Client: The target is a response regulator from a Lentisphaeria bacterium: MDVVIVDDALLIQMHLKSFFKNVMKYNVVATGNDGIAAVELYKDFKPDLLTLDLSMPNKNGTDALREILEFDPKARVIICSAITDANKITETLNMGACCYIKKPLIFSDPEYILQIKEDIAEALED

The starting nanobody, numbered sequentially along its chain, is: QVQLVESGGGLVQAGGSLRLSCAASRSIRSFRSIGWYRQAPGKQRELVADILSSTFLNYADSVKGRFTIARDNAKNTAYLQMNSLKPEDTAVYYCNAVPRRSRGEQLWGQGTQVTVSS

Predicted structure:
């Protein structure tokens, strides 16, 4: 599986890259740091999965999600965000995001890693 | 045709508890989310709680600390445990599910009445 990671925080990019490579055994093909990059990288790579932060400069994650799904209605986008507003979270899922992962990413905890792995695998089931 | 069937509603005194069930006619793992909305007379339908993943349960501020949502994948059932009920919790409670890979599609149960007397 090919993955694109989009987040404006370098530390988050590094944690997600390590998780996808080492835990999920997926191929991270690109990383980006804003909503413009999210749309461009999706179009360029057409990855099996894109992770997307909502709180980014330039083009916010919600606008990027809308544009990606307009381009490819079958796109599999996982939201990875610190936002905890229940209505905002529900909005992104109703737009077509396949999963929502709440920050912080507790990758120091093996049980948390297993739960996230299972959540992602479940969200990607056809 | 996926069906969501609610049960467990009824009349309860303030301070009491109820447990709602939502049985799905297919695997609830096939849903991106499953949860509960409610609608009081003359008001808009509002989110109560939903399950977004095994690591992410989502609650409206008005019910945090009083309501607990859970799912049982083996029984294809979601549950809403409602404790410390207040008269303002009186509403029709609807089960809601969002299928994976849908864009804007939502599935609704027919609702179950919860009435909290003072």
């Amino acid at each position: 599986m090919d993955v694109v990671i989009v987040d404006d925080a370098l530390l988050i990019q590094m944690h997600l890259k390590s998780f996808f490579k080492n835990v999920m055994k997926y191929n991270v093909v690109a990383t980006g740091n804003d909503g413009i990059a999210a749309v461009e990288l999706y179009k360029d790579f057409k990855p099996d999965l894109l992770t997307l932060d909502l709180s980014m400069p330039n083009k916010n994650g919600t606008d990027a999600l809308r544009e990606i799904l307009e381009f490819d209605p079958k796109a599999r986008v996982i939201i990875c965000s610190a936002i905890t507003d229940a209505n905002k979270i529900t909005e992104t899922l109703n737009m077509g995001a396949c999963c929502y992962i709440k920050k912080p990413l507790i990758f120091s905890d093996p049980e948390y890693i297993l739960q996230i792995k299972e959540d992602i695998a479940e969200a990607l089931e056809d | 045709q996926v069906q969501l069937v609610e049960s467990g509603g009824g009349l309860v005194q303030a301070g009491g508890s109820l447990r709602l069930s939502c049985a799905a006619s297919r695997s609830i793992r096939s849903f991106r989310s499953i949860g509960w909305y409610r609608q009081a007379p003359g008001k808009q339908r509002e989110l109560v709680a939903d399950i977004l993943s095994s690591t992410f349960l989502n609650y409206a501020d008005s019910v945090k600390g009083r309501f607990t949502i859970a799912r049982d994948n083996a029984k294809n059932t979601a549950y809403l445990q409602m404790n410390s009920l207040k008269p303002e919790d009186t509403a029709v409670y609807y089960c809601n599910a969002v299928p994976r890979r849908s864009r804007g599609e939502q599935l609704w149960g027919q609702g179950t009445q919860v009435t909290v007397s003072s």

Consultant: All structures and outcomes here are computed rather than measured, so real binding may differ.

Client: True or false: swapping the binder's threonine 55 to glutamate would favor binding.

Consultant: False; it is predicted to disfavor binding. Thr55, in CDR2, rests against target Gln115 and Ile116 and hydrogen-bonds to Asp119. The mutant has no reliable placement, plausibly because glutamate puts a negative charge beside that aspartate.

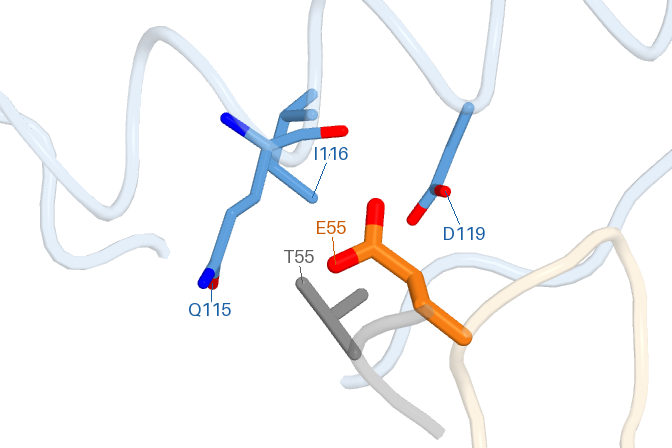
Threonine 55 (gray) to glutamate (orange), overlaid on the earlier pose, with target Gln115, Ile116 and Asp119 in blue. These views use one predicted model apiece and draw its polar contacts as dashes; the text goes by what most predictions agree on, which may be fewer bonds.

Client: What's phenylalanine 56 to tryptophan likely to do to binding?

Consultant: The prediction is that it diminishes it. This CDR2 ring sits against target Ile89, Tyr100 and Lys102. With tryptophan the docking becomes uncertain, suggesting that the larger ring fits this patch poorly.

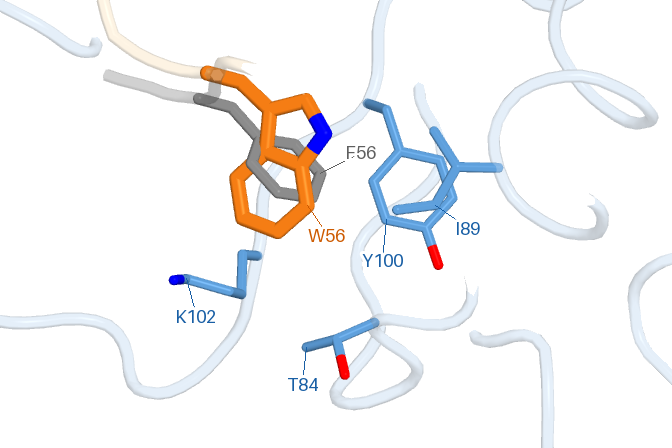
Phenylalanine 56 to tryptophan, with target Thr84, Ile89, Tyr100 and Lys102.

Client: Claim: the arginine 29 to tyrosine mutant and the best design so far bind about equally. True or false?

Consultant: True, as modelled. Either side chain at this CDR1 position leans on target Glu122, so the positive charge seems dispensable. With no gain, Arg29 stays.

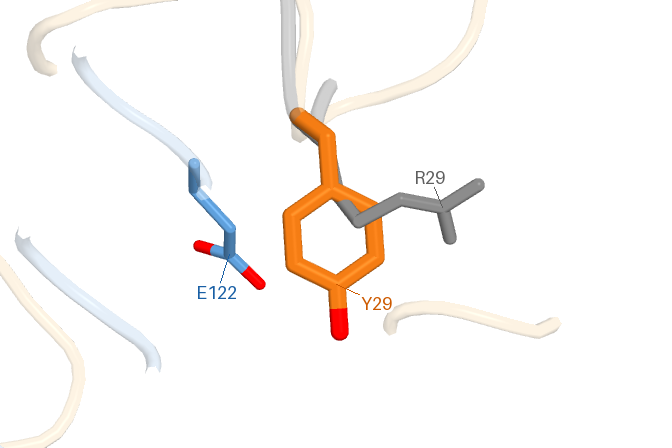
Arginine 29 to tyrosine, beside target Glu122.

Client: In your opinion, does valine 98 to glutamate push affinity up or down?

Consultant: Down, by prediction. Val98, in CDR3, only grazes target Asn94, and the mutant finds no convincing orientation. A charge may be costly where the target partly shields it from water.

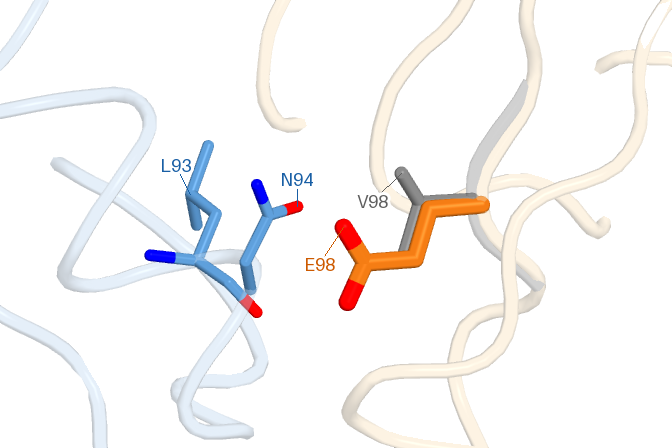
Valine 98 to glutamate, overlaid on the earlier pose near target Leu93 and Asn94.

Client: True or false: glycine 104 to histidine would boost affinity.

Consultant: False; computed affinity stays level. This CDR3 position loses its backbone hydrogen bond to target Asn94, and the binder shifts. Its Arg32 lets go of target Gly96 and Cys98, while its Ser53 and Arg100 gain hydrogen bonds to the target backbone at Tyr100 and Cys98, respectively. These changes may cancel out. Gly104 stays.

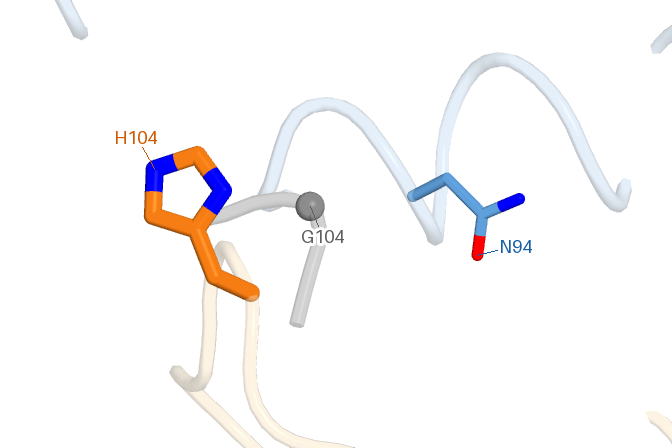
Glycine 104 to histidine, with target Asn94.

Client: Does serine 54 to lysine weaken or strengthen binding?

Consultant: It strengthens predicted binding. Ser54, in CDR2, hydrogen-bonds to target Asp119, whereas the longer, positive lysine forms a salt bridge with neighboring Glu118. That pairing apparently outweighs the lost serine bonds and some contacts given up by binder Arg32 and Thr55. Lys54 is carried forward.

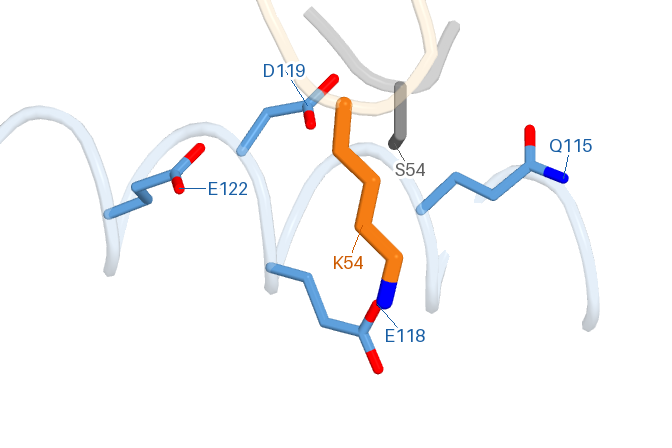
Serine 54 to lysine, with target Gln115, Glu118, Asp119 and Glu122.

Client: True or false: relative to the best design so far, arginine 32 to methionine would favor binding.

Consultant: False; it is expected to disfavor binding strongly. Arg32, in CDR1, hydrogen-bonds to the backbone of target Leu93 and Ala97 and also lies against Gly96 and Cys98. The mutant cannot be placed reliably. Methionine is long and flexible, but its side chain donates no hydrogen bonds, which probably explains the loss.

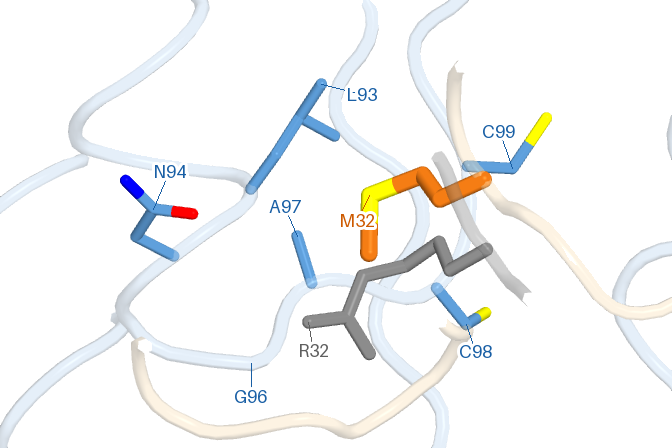
Arginine 32 to methionine, with target Leu93, Gly96, Ala97 and Cys98.

Client: What's arginine 32 to tyrosine likely to do?

Consultant: Greatly diminish predicted binding. No dependable arrangement replaces arginine's hold on the target backbone. Tyrosine can donate a hydrogen bond, but a hydroxyl on a rigid ring seems a poor substitute for arginine's charged, branched tip.

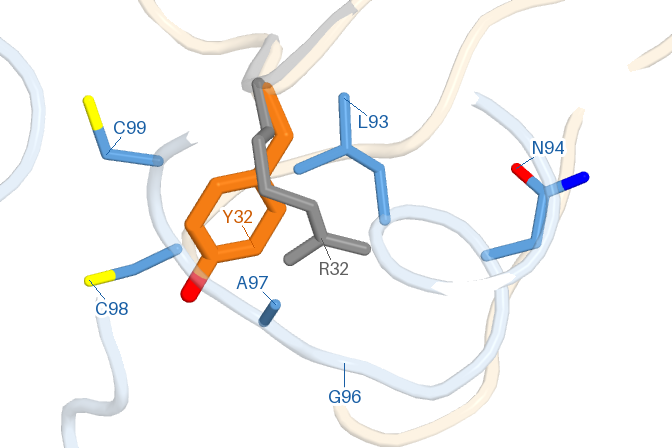
Arginine 32 to tyrosine, overlaid on the earlier pose near target Leu93, Gly96, Ala97 and Cys98.

Client: Claim: the arginine 32 to leucine mutant binds about as well as the best design so far. True or false?

Consultant: False; it is modelled to bind far worse, again without a trustworthy pose. Leucine is shorter and nonpolar. Together with methionine and tyrosine, it suggests that packing alone cannot replace arginine's bonds to the target's backbone carbonyls.

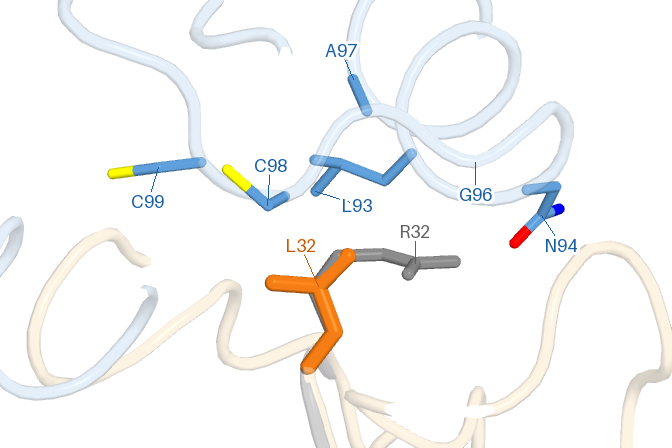
Arginine 32 to leucine, overlaid on the earlier pose near target Leu93, Gly96, Ala97 and Cys98.

Client: What's your view on aspartate 50 to asparagine: affinity up or down?

Consultant: Up, in the predictions. Both residues hydrogen-bond from CDR2 to target Thr90, and binder Arg103 gains a contact with target Pro73. A neutral amide may keep the bond while being easier to bury than a charged group. Asn50 joins Lys54.

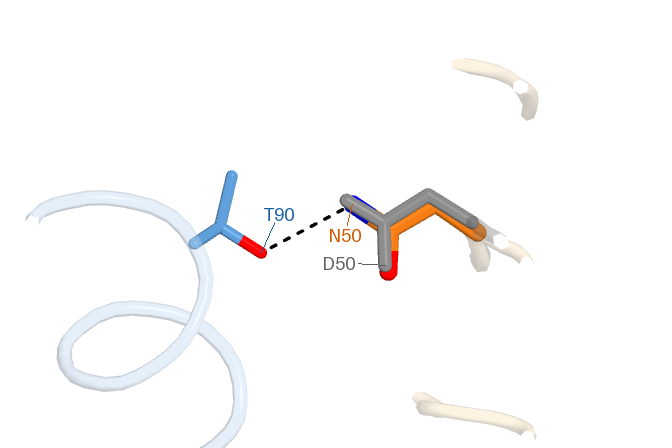
Aspartate 50 to asparagine, beside target Thr90.

Client: True or false: arginine 101 to glycine would boost affinity.

Consultant: False; expected affinity is about the same. Arg101, in CDR3, forms a salt bridge with target Asp126 and hydrogen-bonds to the backbone of Leu124 and Glu125, but also sits near the target's positive Arg76. Glycine bonds to Asp126 through its own backbone. That and the relief from repulsion may offset the losses. Arg101 stays.

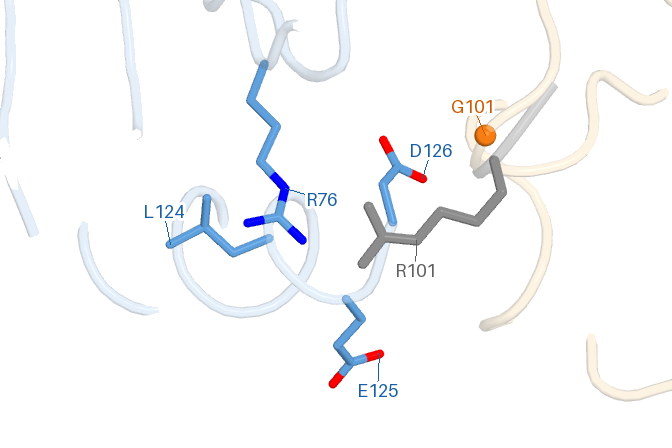
Arginine 101 to glycine, with target Arg76, Leu124, Glu125 and Asp126.

Client: Does valine 98 to isoleucine weaken or strengthen binding?

Consultant: It strengthens modelled binding. Valine only brushes target Leu93 and Asn94, while isoleucine settles against both. Binder Gln106 gains a hydrogen bond to target Asn94, and binder Arg103 one to the backbone of target Leu69, though the binder's Arg32 loses some packing and its Arg101 a salt bridge. Given the glutamate result, added bulk seems to help here when it is nonpolar. Ile98 is kept.

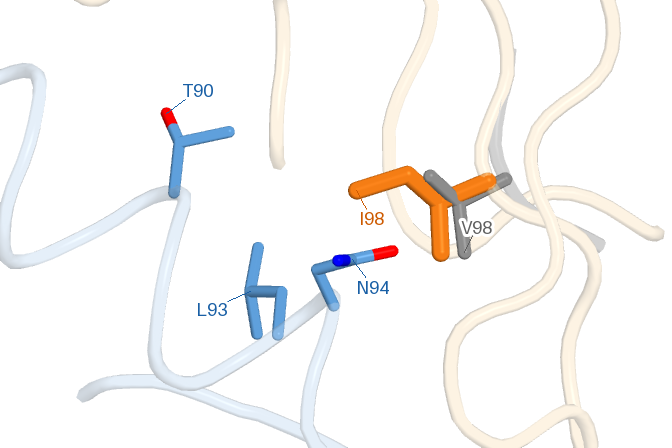
Valine 98 to isoleucine, with target Thr90, Leu93 and Asn94.

Client: True or false: arginine 103 to proline would favor binding over the best design so far.

Consultant: False; it is predicted to disfavor binding. Arg103, in CDR3, lies along target Leu69 and Glu70 and hydrogen-bonds to the Leu69 backbone. Proline merely skims target Pro73, Asn94, Met95 and Gly96. It lacks arginine's reach and hydrogen-bond donors, and may also constrain the loop.

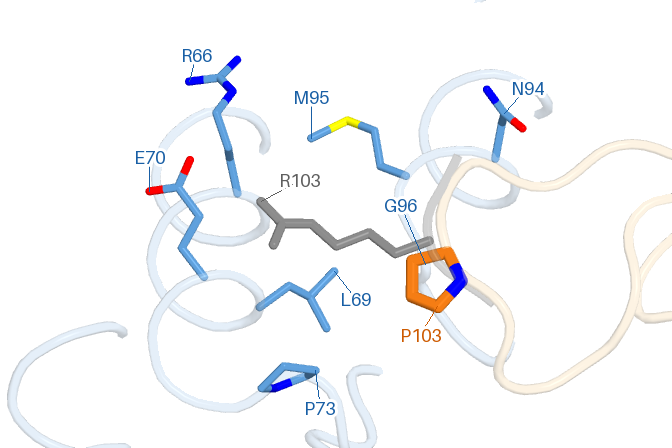
Arginine 103 to proline, with target Leu69, Glu70, Pro73 and Asn94 through Gly96.

Client: What's arginine 100 to tyrosine likely to do to binding?

Consultant: Diminish it sharply, as computed. Arg100, in CDR3, rests on target Glu122, and tyrosine touches Ala123 as well. However, binder Arg103 and Gln106 lose their hydrogen bonds to target Leu69 and Asn94, and binder Arg32 trades packing on target Gly96 for Cys98. The ring may unsettle the loop while removing a positive charge near an acidic surface.

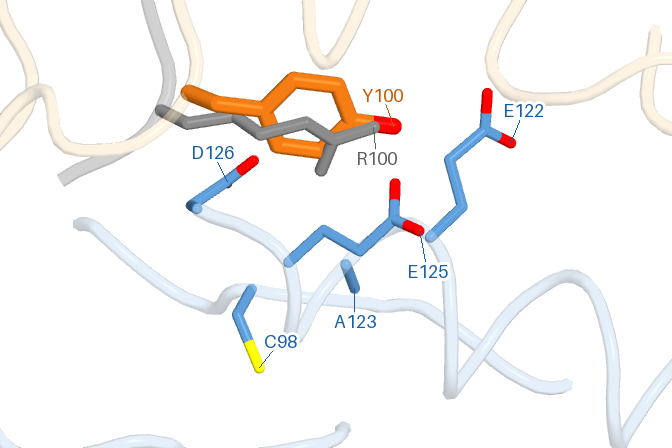
Arginine 100 to tyrosine, with target Cys98, Glu122, Ala123, Glu125 and Asp126.

Client: Claim: the leucine 57 to glutamate mutant and the best design so far bind about equally. True or false?

Consultant: False; the mutant is predicted to bind better. Leu57, in CDR2, has no consistent target contact. Glutamate just reaches target Lys102, and binder Asn58 loses its hydrogen bond to the backbone of target Ala86. Charge attraction may help, but the contacts don't clearly explain the gain. Glu57 is kept.

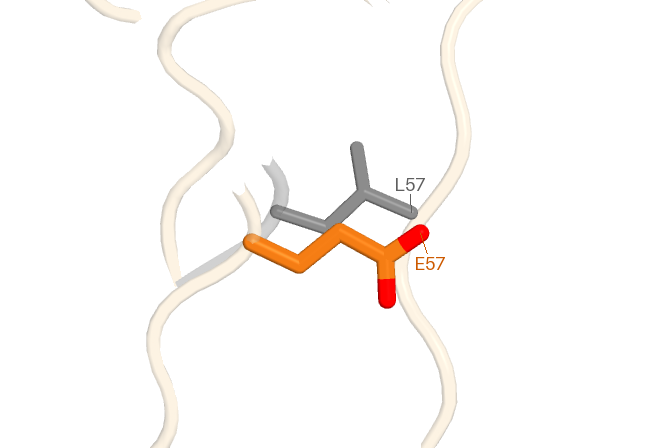
Leucine 57 to glutamate, with no target residue near enough to draw.

Client: Which design comes out best overall?

Consultant: The one combining Asn50, Lys54, Glu57 and Ile98. Its interface is modelled with confidence, and it is predicted to bind far better than the start. Its sequence is: QVQLVESGGGLVQAGGSLRLSCAASRSIRSFRSIGWYRQAPGKQRELVANILSKTFENYADSVKGRFTIARDNAKNTAYLQMNSLKPEDTAVYYCNAIPRRSRGEQLWGQGTQVTVSS

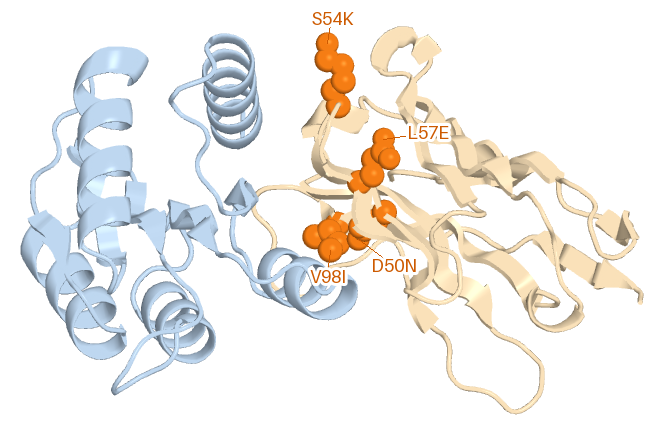
The final complex, with the target pale blue, the binder pale orange and the changed side chains as orange spheres.

Client: So what does this target want from a binder?

Consultant: Above all, the predictions favor arginine at binder positions 32 and 100. The first bonds to the target backbone at Leu93, Gly96 and Ala97, and the second pairs with target Glu122 and Asp126 in the final design.

Along the target's acidic helix, they favor a positive lysine at binder position 54, flanked by the small hydroxyl-bearing Ser53 and Thr55. Nonpolar side chains appear to need the right size: binder Phe56 against target Ile89 and Tyr100, and binder Ile98 against target Leu93 and Asn94. They also prefer a neutral amide at position 50 facing target Thr90, arginine at 103 reaching target Leu69 and, for less clear reasons, glutamate at 57.

Binder positions 29, 101 and 104 tolerate the swaps tried, without gain. The predictions argue against glutamate at 55 or 98, tryptophan at 56, proline at 103 and, most strongly, methionine, leucine or tyrosine at 32 and tyrosine at 100.